Side-chain recognition between a nanobody and a DUF2470 protein

The target is a DUF2470 domain-containing protein from Janibacter: MKDWAELARTVVAGASAIDIGILGRRAPVARHATDAAGAILFALEEVAPECAHLVRPGQRGPLVDAGASDVSSVPHRGRVRGRVELTGRAQVMTEPVCEELLEHLGLTEGQPVARLVPDTITLEWSVECRATRPALVDVAACDYVAAEVDPLAGWQDGWITHLDGSHREDLRRLVEREVQPVATVRPVLADADGLVLREYVGTCRRDIRVEWSRPVGCGCEAQAALRSLLSVTARG

The starting binder is a nanobody, numbered sequentially rather than by an antibody scheme: QVQLVESGGGLVRTGGSLRLSCAASGSISRIIIAKWYRQAPGLQREWIATIYRKNLTDYASSVEGRFTGSRENEETVYLYLNNLEPEDTAVYYCEVLISGDWEYYWGQGTQVTVSS

Backbone model:
């Protein structure tokens, strides 16, 4: 069973930009972060500078919507693996913000950091789903807050891009008994539990998960797990 | 393709009420966010309300307390306009975010005219 809250957390944490909407305005925000509860941190002035004074420290502000897309770096015909839409009230952080976070957000000391704690979370997820029937799930806010980000998030795209360019034949061997002889097989996602390969036959596609022997916690472990799987396949 | 149909506008006297409707059509259409705007002659388009999921709504100060947004179902939202004044005369537009392609779509507008 998929952990929808973990997927939602992972989509938000890995997004290169988040579309922020507030008081009828909308803008993409390239510099953002998430905290341990999955709340989104951003510079309110980047979206609606005329409204920055309406969100005071320690007070709840207006409703804000945030959209994040998980887009594969491997050039699949459908590159979007998932989408998360969040709604919640923005607050200006009352706690000191470290210099590293301020620099990441493009801010200097004294500039306010907005924090969006989601009240609603909607996830659309297409990996390991039929091409025409992605999952569309409302994730409970308490589950979202409690969930963790996948340990391979942020790293896995570079890895599967390399695998797609240099190791397709090896990847195909992992699923040789499950795919049609004429199919092409390309990686679409790697996470703590395995590698998802996408089979294409004409216009049809199907996702196949190849599980690691045990969950991995980092890229080094994922690489070792794949090498182990490939060694078993080669002996067979 | 997704199409938006706005309706419910018309002529009403001061103090009257109207219900505007914004409905999405298409084989798979779920409204994630709906926003209402209005534009009076010679003025810039003004945001007036946003309707999110789970009955979360937000309003511009100019209409708060008089206008109420609500969701009928996954494909239709309403804007109830109460205690209308001549200054509320405008073309009212909806803008919606639809699941699937995750794109915003605009309606063509519905005229509201409030007479003295």
């Amino acid at each position: 069973m998929k952990d929808w809250a973990e997927l939602a957390r992972t989509v938000v944490a890995g997004a290169s930009a988040i579309d922020i909407g507030i008081l009828g305005r909308r803008a993409p925000v390239a510099r953002h972060a998430t905290d341990a509860a999955g709340a989104i941190l951003f510079a309110l002035e980047e979206v609606a500078p005329e409204c920055a004074h309406l969100v005071r420290p320690g007070q709840r502000g207006p409703l804000v919507d945030a959209g994040a897309s998980d887009v594969s770096s491997v050039p699949h015909r459908g590159r979007v693996r998932g989408r998360v839409e969040l709604t919640g009230r923005a607050q200006v952080m009352t706690e000191p913000v470290c210099e590293e976070l301020l620099e990441h957000l493009g801010l200097t000391e004294g500039q306010p950091v907005a924090r969006l704690v989601p009240d609603t979370i909607t996830l659309e997820w297409s990996v390991e789903c039929r091409a025409t029937r992605p999952a569309l799930v409302d994730v409970a806010a308490c589950d979202y807050v409690a969930a963790e980000v996948d340990p391979l998030a942020g790293w896995q795209d570079g890895w599967i891009t390399h695998l797609d360019g240099s190791h397709r034949e090896d990847l195909r061997r992992l699923v040789e008994r499950e795919v049609q002889p004429v199919a092409t097989v390309r990686p679409v996602l790697a996470d703590a539990d395995g590698l998802v390969l996408r089979e294409y036959v004409g216009t049809c596609r199907r996702d196949i998960r190849v599980e690691w022997s045990r969950p991995v916690g980092c890229g080094c472990e994922a690489q070792a797990a794949l090498r182990s799987l490939l060694s078993v396949t080669a002996r067979g | 393709q997704v199409q938006l149909v706005e309706s419910g506008g018309g002529l009403v006297r001061t103090g009257g009420s109207l219900r505007l409707s914004c409905a999405a059509s298409g084989s798979i259409s779920r409204i994630i966010i709906a926003k209402w705007y209005r534009q009076a002659p010679g003025l810039q388009r003004e945001w007036i309300a946003t309707i999110y999921r789970k009955n979360l709504t937000d309003y511009a100060s100019s209409v708060e307390g008089r206008f109420t947004g609500s969701r009928e179902n996954e494909e239709t939202v309403y804007l109830y306009l109460n205690n209308l004044e001549p200054e509320d005369t405008a073309v009212y537009y909806c803008e919606v975010l639809i699941s699937g392609d995750w794109e915003y779509y605009w309606g063509q507008g519905t005229q509201v005219t409030v007479s003295s």

Every structure and every shift in binding described here is predicted, not measured.

In the first trial, modeling suggests that Ile32Val+Lys54Leu+Asn55Gly costs the binder much of its affinity. Val32 still rests against target Glu85, Leu54 against target Thr120, and position 55 has no stable partner before or after. These contacts do not explain the loss. The starting design remains the baseline, the design on which each trial builds.

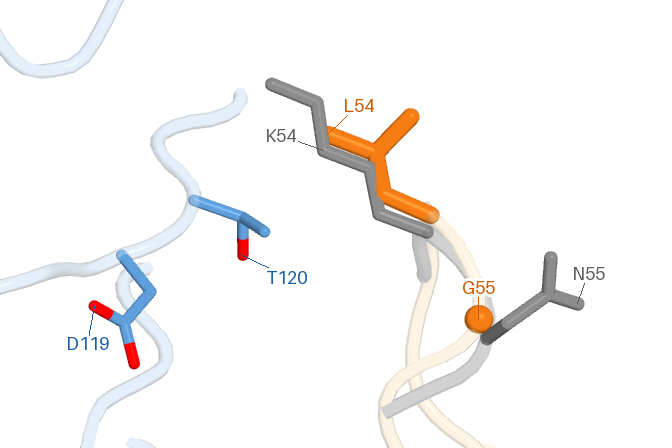
Lys54Leu and Asn55Gly near target Asp119 and Thr120, with old side chains gray, new ones orange and target residues blue. Here and below, any dashes link polar atoms that lie close in one sampled model; the description keeps to bonds found in a majority of the models.

Ile33Lys+Lys35Gly+Lys54His versus the baseline gives the predicted advantage to the variant. In CDR1, Ile33 merely lies against target Asp65 and Glu85, whereas lysine forms salt bridges with both. Gly35 removes a positive charge beside target Arg26, and His54 in CDR2 adds a hydrogen bond to target Asp138. Better charge matching probably helps, although no change is tested alone. All three carry forward.

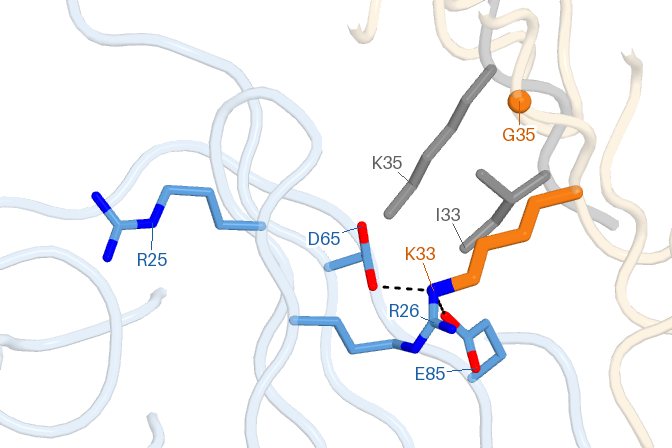
Ile33Lys and Lys35Gly with target Arg25, Arg26, Asp65 and Glu85.

The Tyr52Phe+Tyr104Glu variant's computed affinity is lower than the baseline's. Phe52 keeps the ring against target Leu63, Asp65 and Thr87 but lacks the hydroxyl that bonds to Asp65. In CDR3, Glu104 replaces packing against target Arg26 with a salt bridge, while binder Glu95 loses its own bridge to that arginine, so the new pairing may add little.

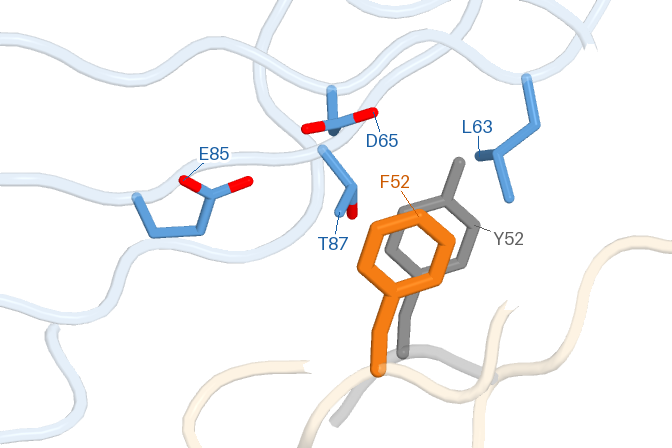
Tyr52Phe with target Leu63, Asp65 and Thr87.

With Ile32Val+Lys33Ile+His54Asn, predicted affinity falls far below the baseline. Val32 still touches target Glu85, but Ile33 gives up the salt bridges to target Asp65 and Glu85, and Asn54 misses the hydrogen bond to target Asp138. Returning a hydrocarbon to two carboxylates is a plausible cost.

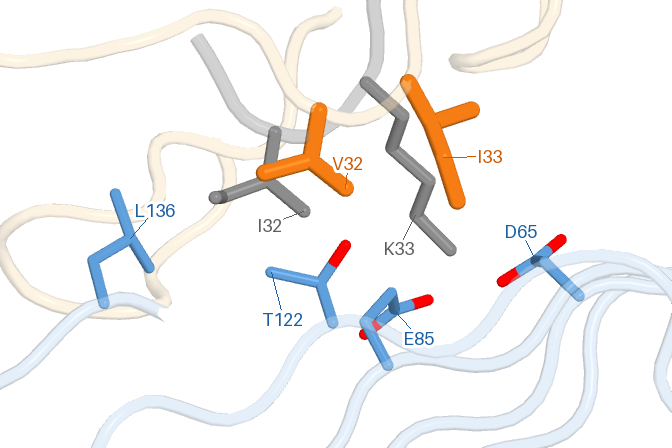
Lys33Ile and Ile32Val with target Asp65 and Glu85.

Modeled binding after Arg30Met+Tyr52Lys+Arg53Lys deteriorates sharply. Met30 only grazes target Leu136, where arginine packed. Lys52 reaches target Thr87 but loses the tyrosine's hold on Leu63 and Asp65, while Lys53 preserves the salt bridge to target Asp138. A flexible chain seems a poor substitute for the broad ring.

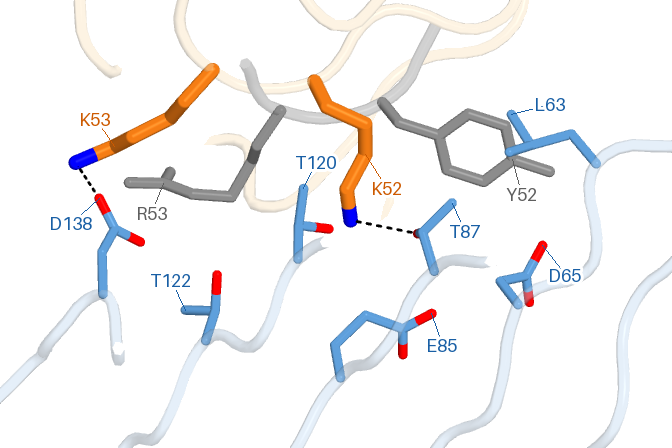
Tyr52Lys and Arg53Lys with target Leu63, Asp65, Thr87 and Asp138.

For Ile32Val+Lys33Ile+Asp101Pro, the prediction is much worse binding. Position 33 again loses its salt bridges, Val32 scarcely reaches target Glu85, and Pro101 gives up a faint contact with target Arg83. As in the previous Lys33Ile variant, binder Tyr52 loses its hydrogen bond to target Asp65, hinting that the lysine helps organize this patch.

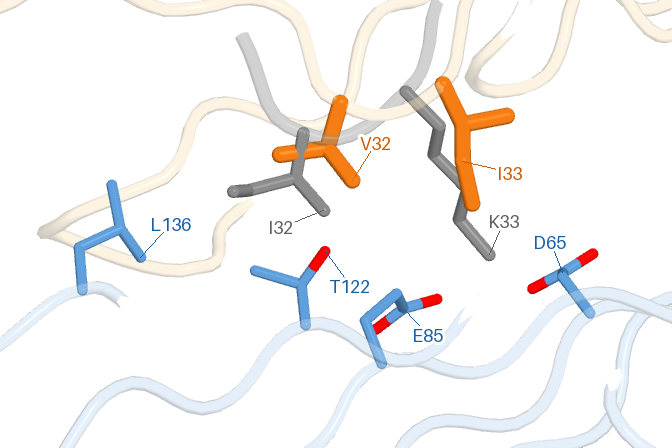
Lys33Ile and Ile32Val beside target Asp65, Glu85, Thr122 and Leu136.

Modeling suggests that Arg30Ile+Leu56Tyr+Ser99Lys lowers affinity. Tyr56 leaves target Thr87 for Leu63, Asp119 and Thr120, and Lys99 gains a salt bridge to target Glu124. However, Ile30 hardly meets target Leu136, and binder Lys33 and Arg53 lose some packing. The new contacts apparently fail to repay the disturbance.

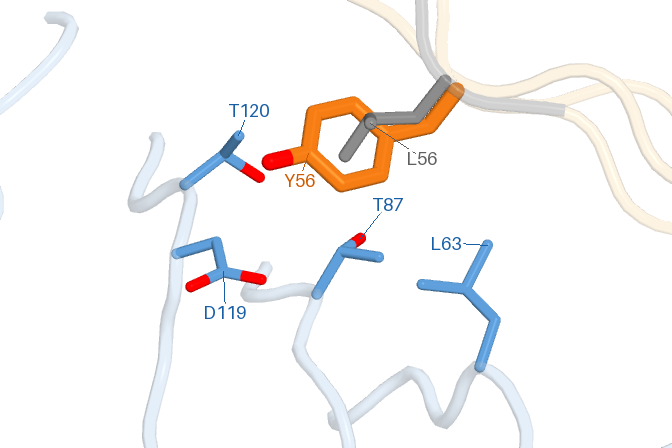
Leu56Tyr with target Leu63, Thr87, Asp119 and Thr120.

Between Lys33His+His54Leu+Glu95Trp and the baseline, predicted binding favors the baseline. Histidine, usually neutral, touches target Asp65 and Glu85 without bridging them. Leu54 cannot hydrogen-bond to target Asp138, and Trp95 exchanges the salt bridge with target Arg26 for no lasting contact. These polar losses probably outweigh a new bridge from binder Asp58 to target Arg89.

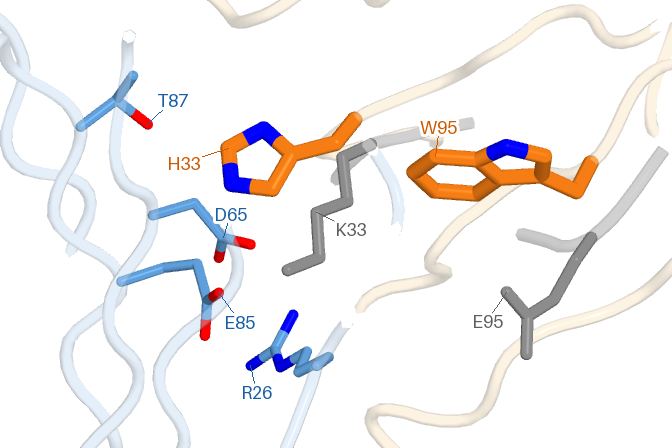
Lys33His and Glu95Trp with target Arg26, Asp65 and Glu85.

The Ile32Val+Asp58Asn variant's computed affinity is higher than the baseline's. Position 32 stays against target Glu85 and position 58 against target Leu63. Binder Leu97 gains packing on Glu85, while binder Lys33 loses that packing but keeps its salt bridges. Such small shifts do not clearly explain the gain. Both changes enter the baseline.

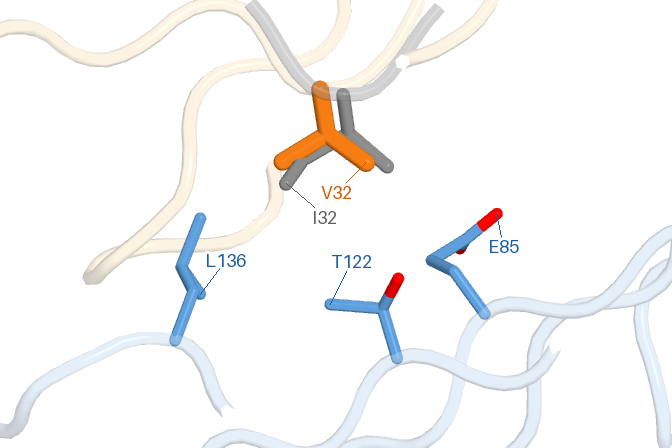
Ile32Val with target Glu85, Thr122 and Leu136.

With Arg30Asp+Leu97Gly, predicted affinity drops steeply, and the binder cannot be placed reliably. In the baseline, Arg30 bridges to target Glu124, bonds to the backbone of target Pro134 and lies on target Leu136, while Leu97 covers target Glu85. Aspartate would presumably repel Glu124, and glycine offers no side chain to pack.

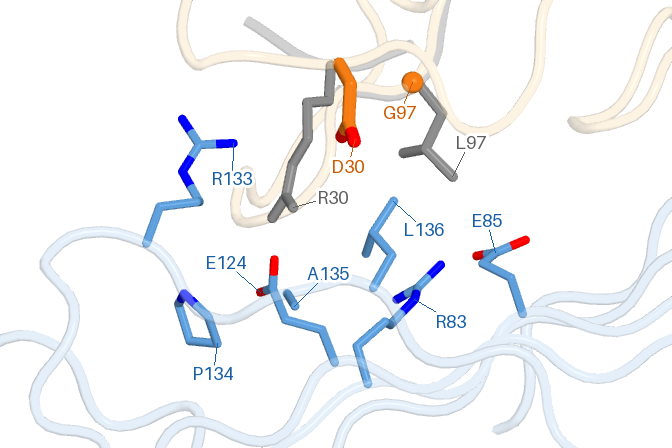
Arg30Asp and Leu97Gly, laid onto the earlier design's pose, with target Glu85, Glu124, Pro134 and Leu136.

Modeled binding after Ser29Ala+Tyr52Gln+Tyr104Asp deteriorates greatly, leaving no trustworthy structure of the complex. Ser29 has no stable contact to lose. The likelier cause is the removal of two rings, one from target Leu63, Asp65 and Thr87 and the other from target Arg26.

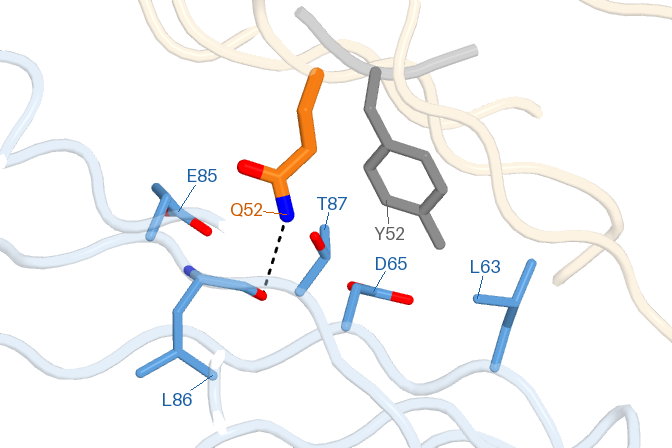
Tyr52Gln with target Leu63, Asp65 and Thr87.

For His54Asn+Asn58Asp+Glu103Gln, the prediction is essentially no change, and the baseline stands. Asn54 loses the hydrogen bond to target Asp138, Asp58 still meets target Leu63, and position 103 remains without a steady partner. Unless the effects cancel, neither the His54 bond nor the amide at 58 is essential.

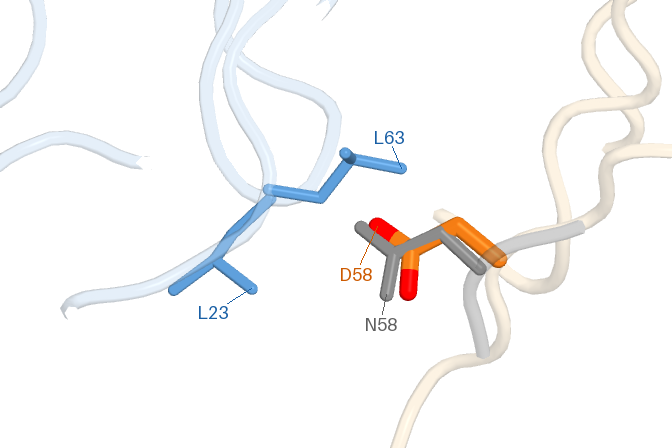
Asn58Asp with target Leu23 and Leu63.

Modeling suggests that the binder loses affinity upon Ile28Glu+Arg30Asn+Asn58Leu. Position 28 keeps touching target Arg133 but loses its backbone hydrogen bond there, and Leu58 stays on target Leu63. Asn30 forfeits the links to target Glu124 and Pro134, probably because it lacks arginine's reach and charge.

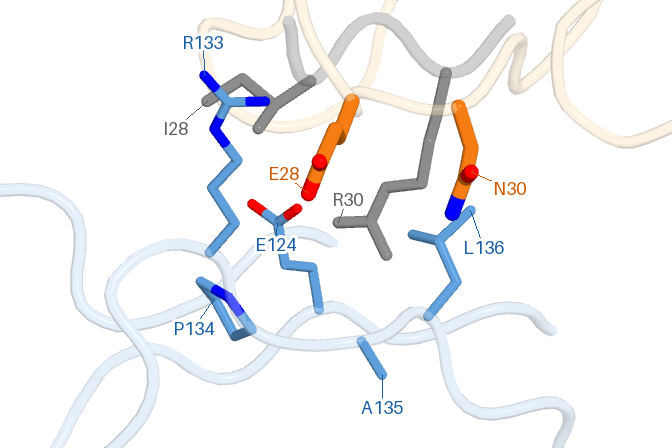
Arg30Asn and Ile28Glu with target Glu124, Arg133, Pro134 and Leu136.

Tyr52Asn+His54Arg+Trp102Asn versus the baseline gives the baseline a large predicted advantage. The variant's placement is uncertain, so only the old contacts offer clues. Trp102 in CDR3 spans target Arg83, Glu85, Glu124 and Leu136 and hydrogen-bonds to Glu124. A small amide is unlikely to replace that surface, or that of binder Tyr52.

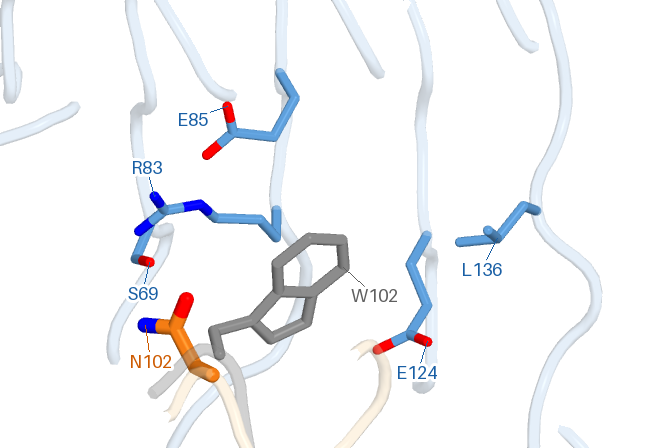
Trp102Asn, laid onto the earlier design's pose, with target Arg83, Glu85, Glu124 and Leu136.

The Tyr52Pro+His54Tyr variant's computed affinity is far lower than the baseline's, again with no dependable binding geometry. Proline removes the ring and the hydroxyl facing target Asp65 and may distort CDR2, while tyrosine may fit less easily than histidine beside target Asp138.

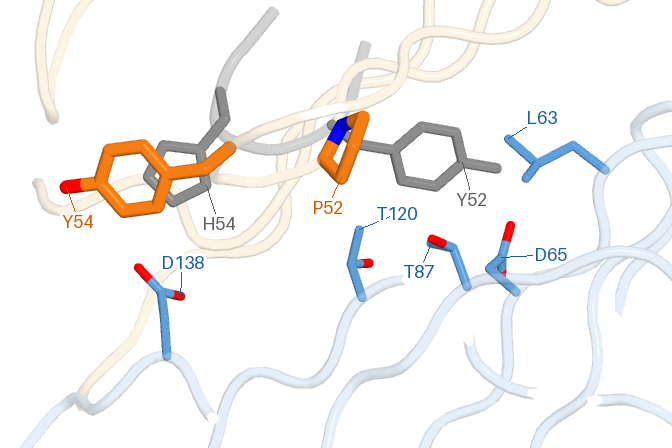
Tyr52Pro and His54Tyr with target Leu63, Asp65, Thr87 and Asp138.

With Ile28Glu+Asn58Arg, predicted affinity decreases sharply. Glu28 trades packing and a backbone hydrogen bond for a salt bridge with target Arg133. Arg58 still touches target Leu63 but brings a positive charge close to target Arg89. That repulsion may contribute, as may the hydrogen bonds lost by binder Arg53 and Trp102.

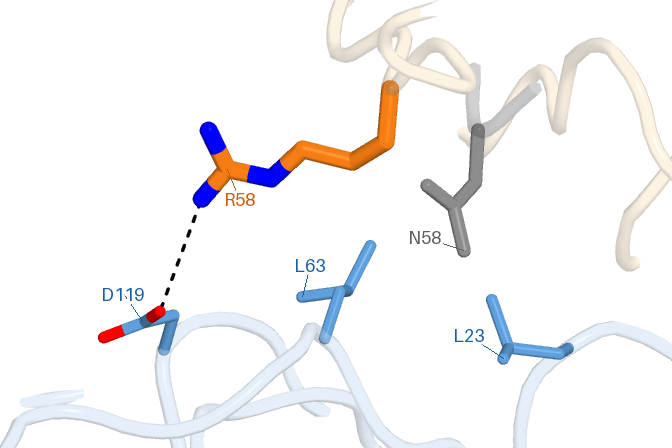
Asn58Arg with target Leu23, Leu63 and Asp119.

Modeled binding after Leu56Phe+Ser99Gly+Tyr104Phe deteriorates greatly. Phe56 keeps target Leu63 but loses Thr87, Gly99 leaves target Leu136, and Phe104 still lies against target Arg26. Binder Arg53 and Trp102 again lose hydrogen bonds, suggesting that altered packing unsettles the wider interface.

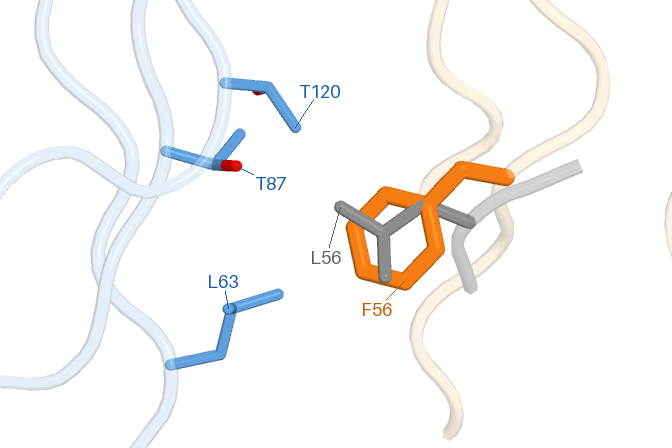
Leu56Phe with target Leu63, Thr87 and Thr120.

The best design overall carries Ile32Val+Ile33Lys+Lys35Gly+Lys54His+Asp58Asn, has a confidently modeled interface, and is predicted to bind far better than the start: QVQLVESGGGLVRTGGSLRLSCAASGSISRIVKAGWYRQAPGLQREWIATIYRHNLTNYASSVEGRFTGSRENEETVYLYLNNLEPEDTAVYYCEVLISGDWEYYWGQGTQVTVSS

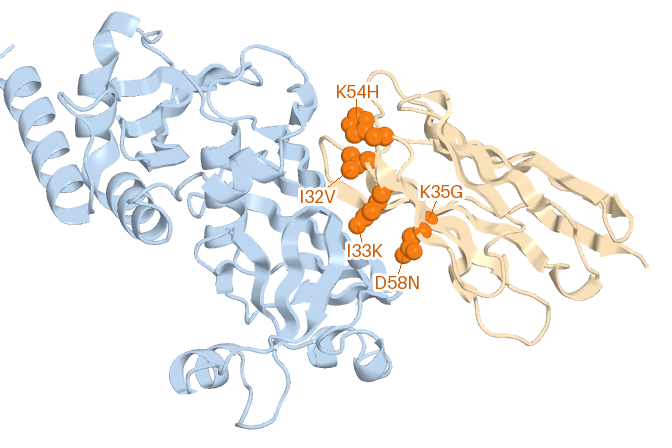
The final complex, with the target pale blue, the binder pale orange and side chains that differ from the start as orange spheres.

Against this target, the predictions favor positive side chains facing the acidic residues of its strands: binder Lys33 at target Asp65 and Glu85, Arg30 at target Glu124, and Arg53 at target Asp138. Near target Arg26 the preference reverses, favoring binder Glu95 and no positive charge at 35. They also favor aromatic residues that both pack and donate a hydrogen bond, Tyr52 to target Asp65 and Trp102 to target Glu124. The binder's Ile28, Val32, Trp47, Leu56, Leu97, Ser99 and Tyr104 supply the surrounding packing, while 54 appears to accept histidine or asparagine and 58 asparagine or aspartate.

The predictions disfavor replacing Tyr52, removing the positive charge at 30 or 33, shrinking 97 or 102, and placing a bulky ring at 56, an acid at 28 or 104, or arginine at 58. Because every trial combines changes, these preferences are inferences, firmest at positions 30, 33 and 52, where several different variants agree.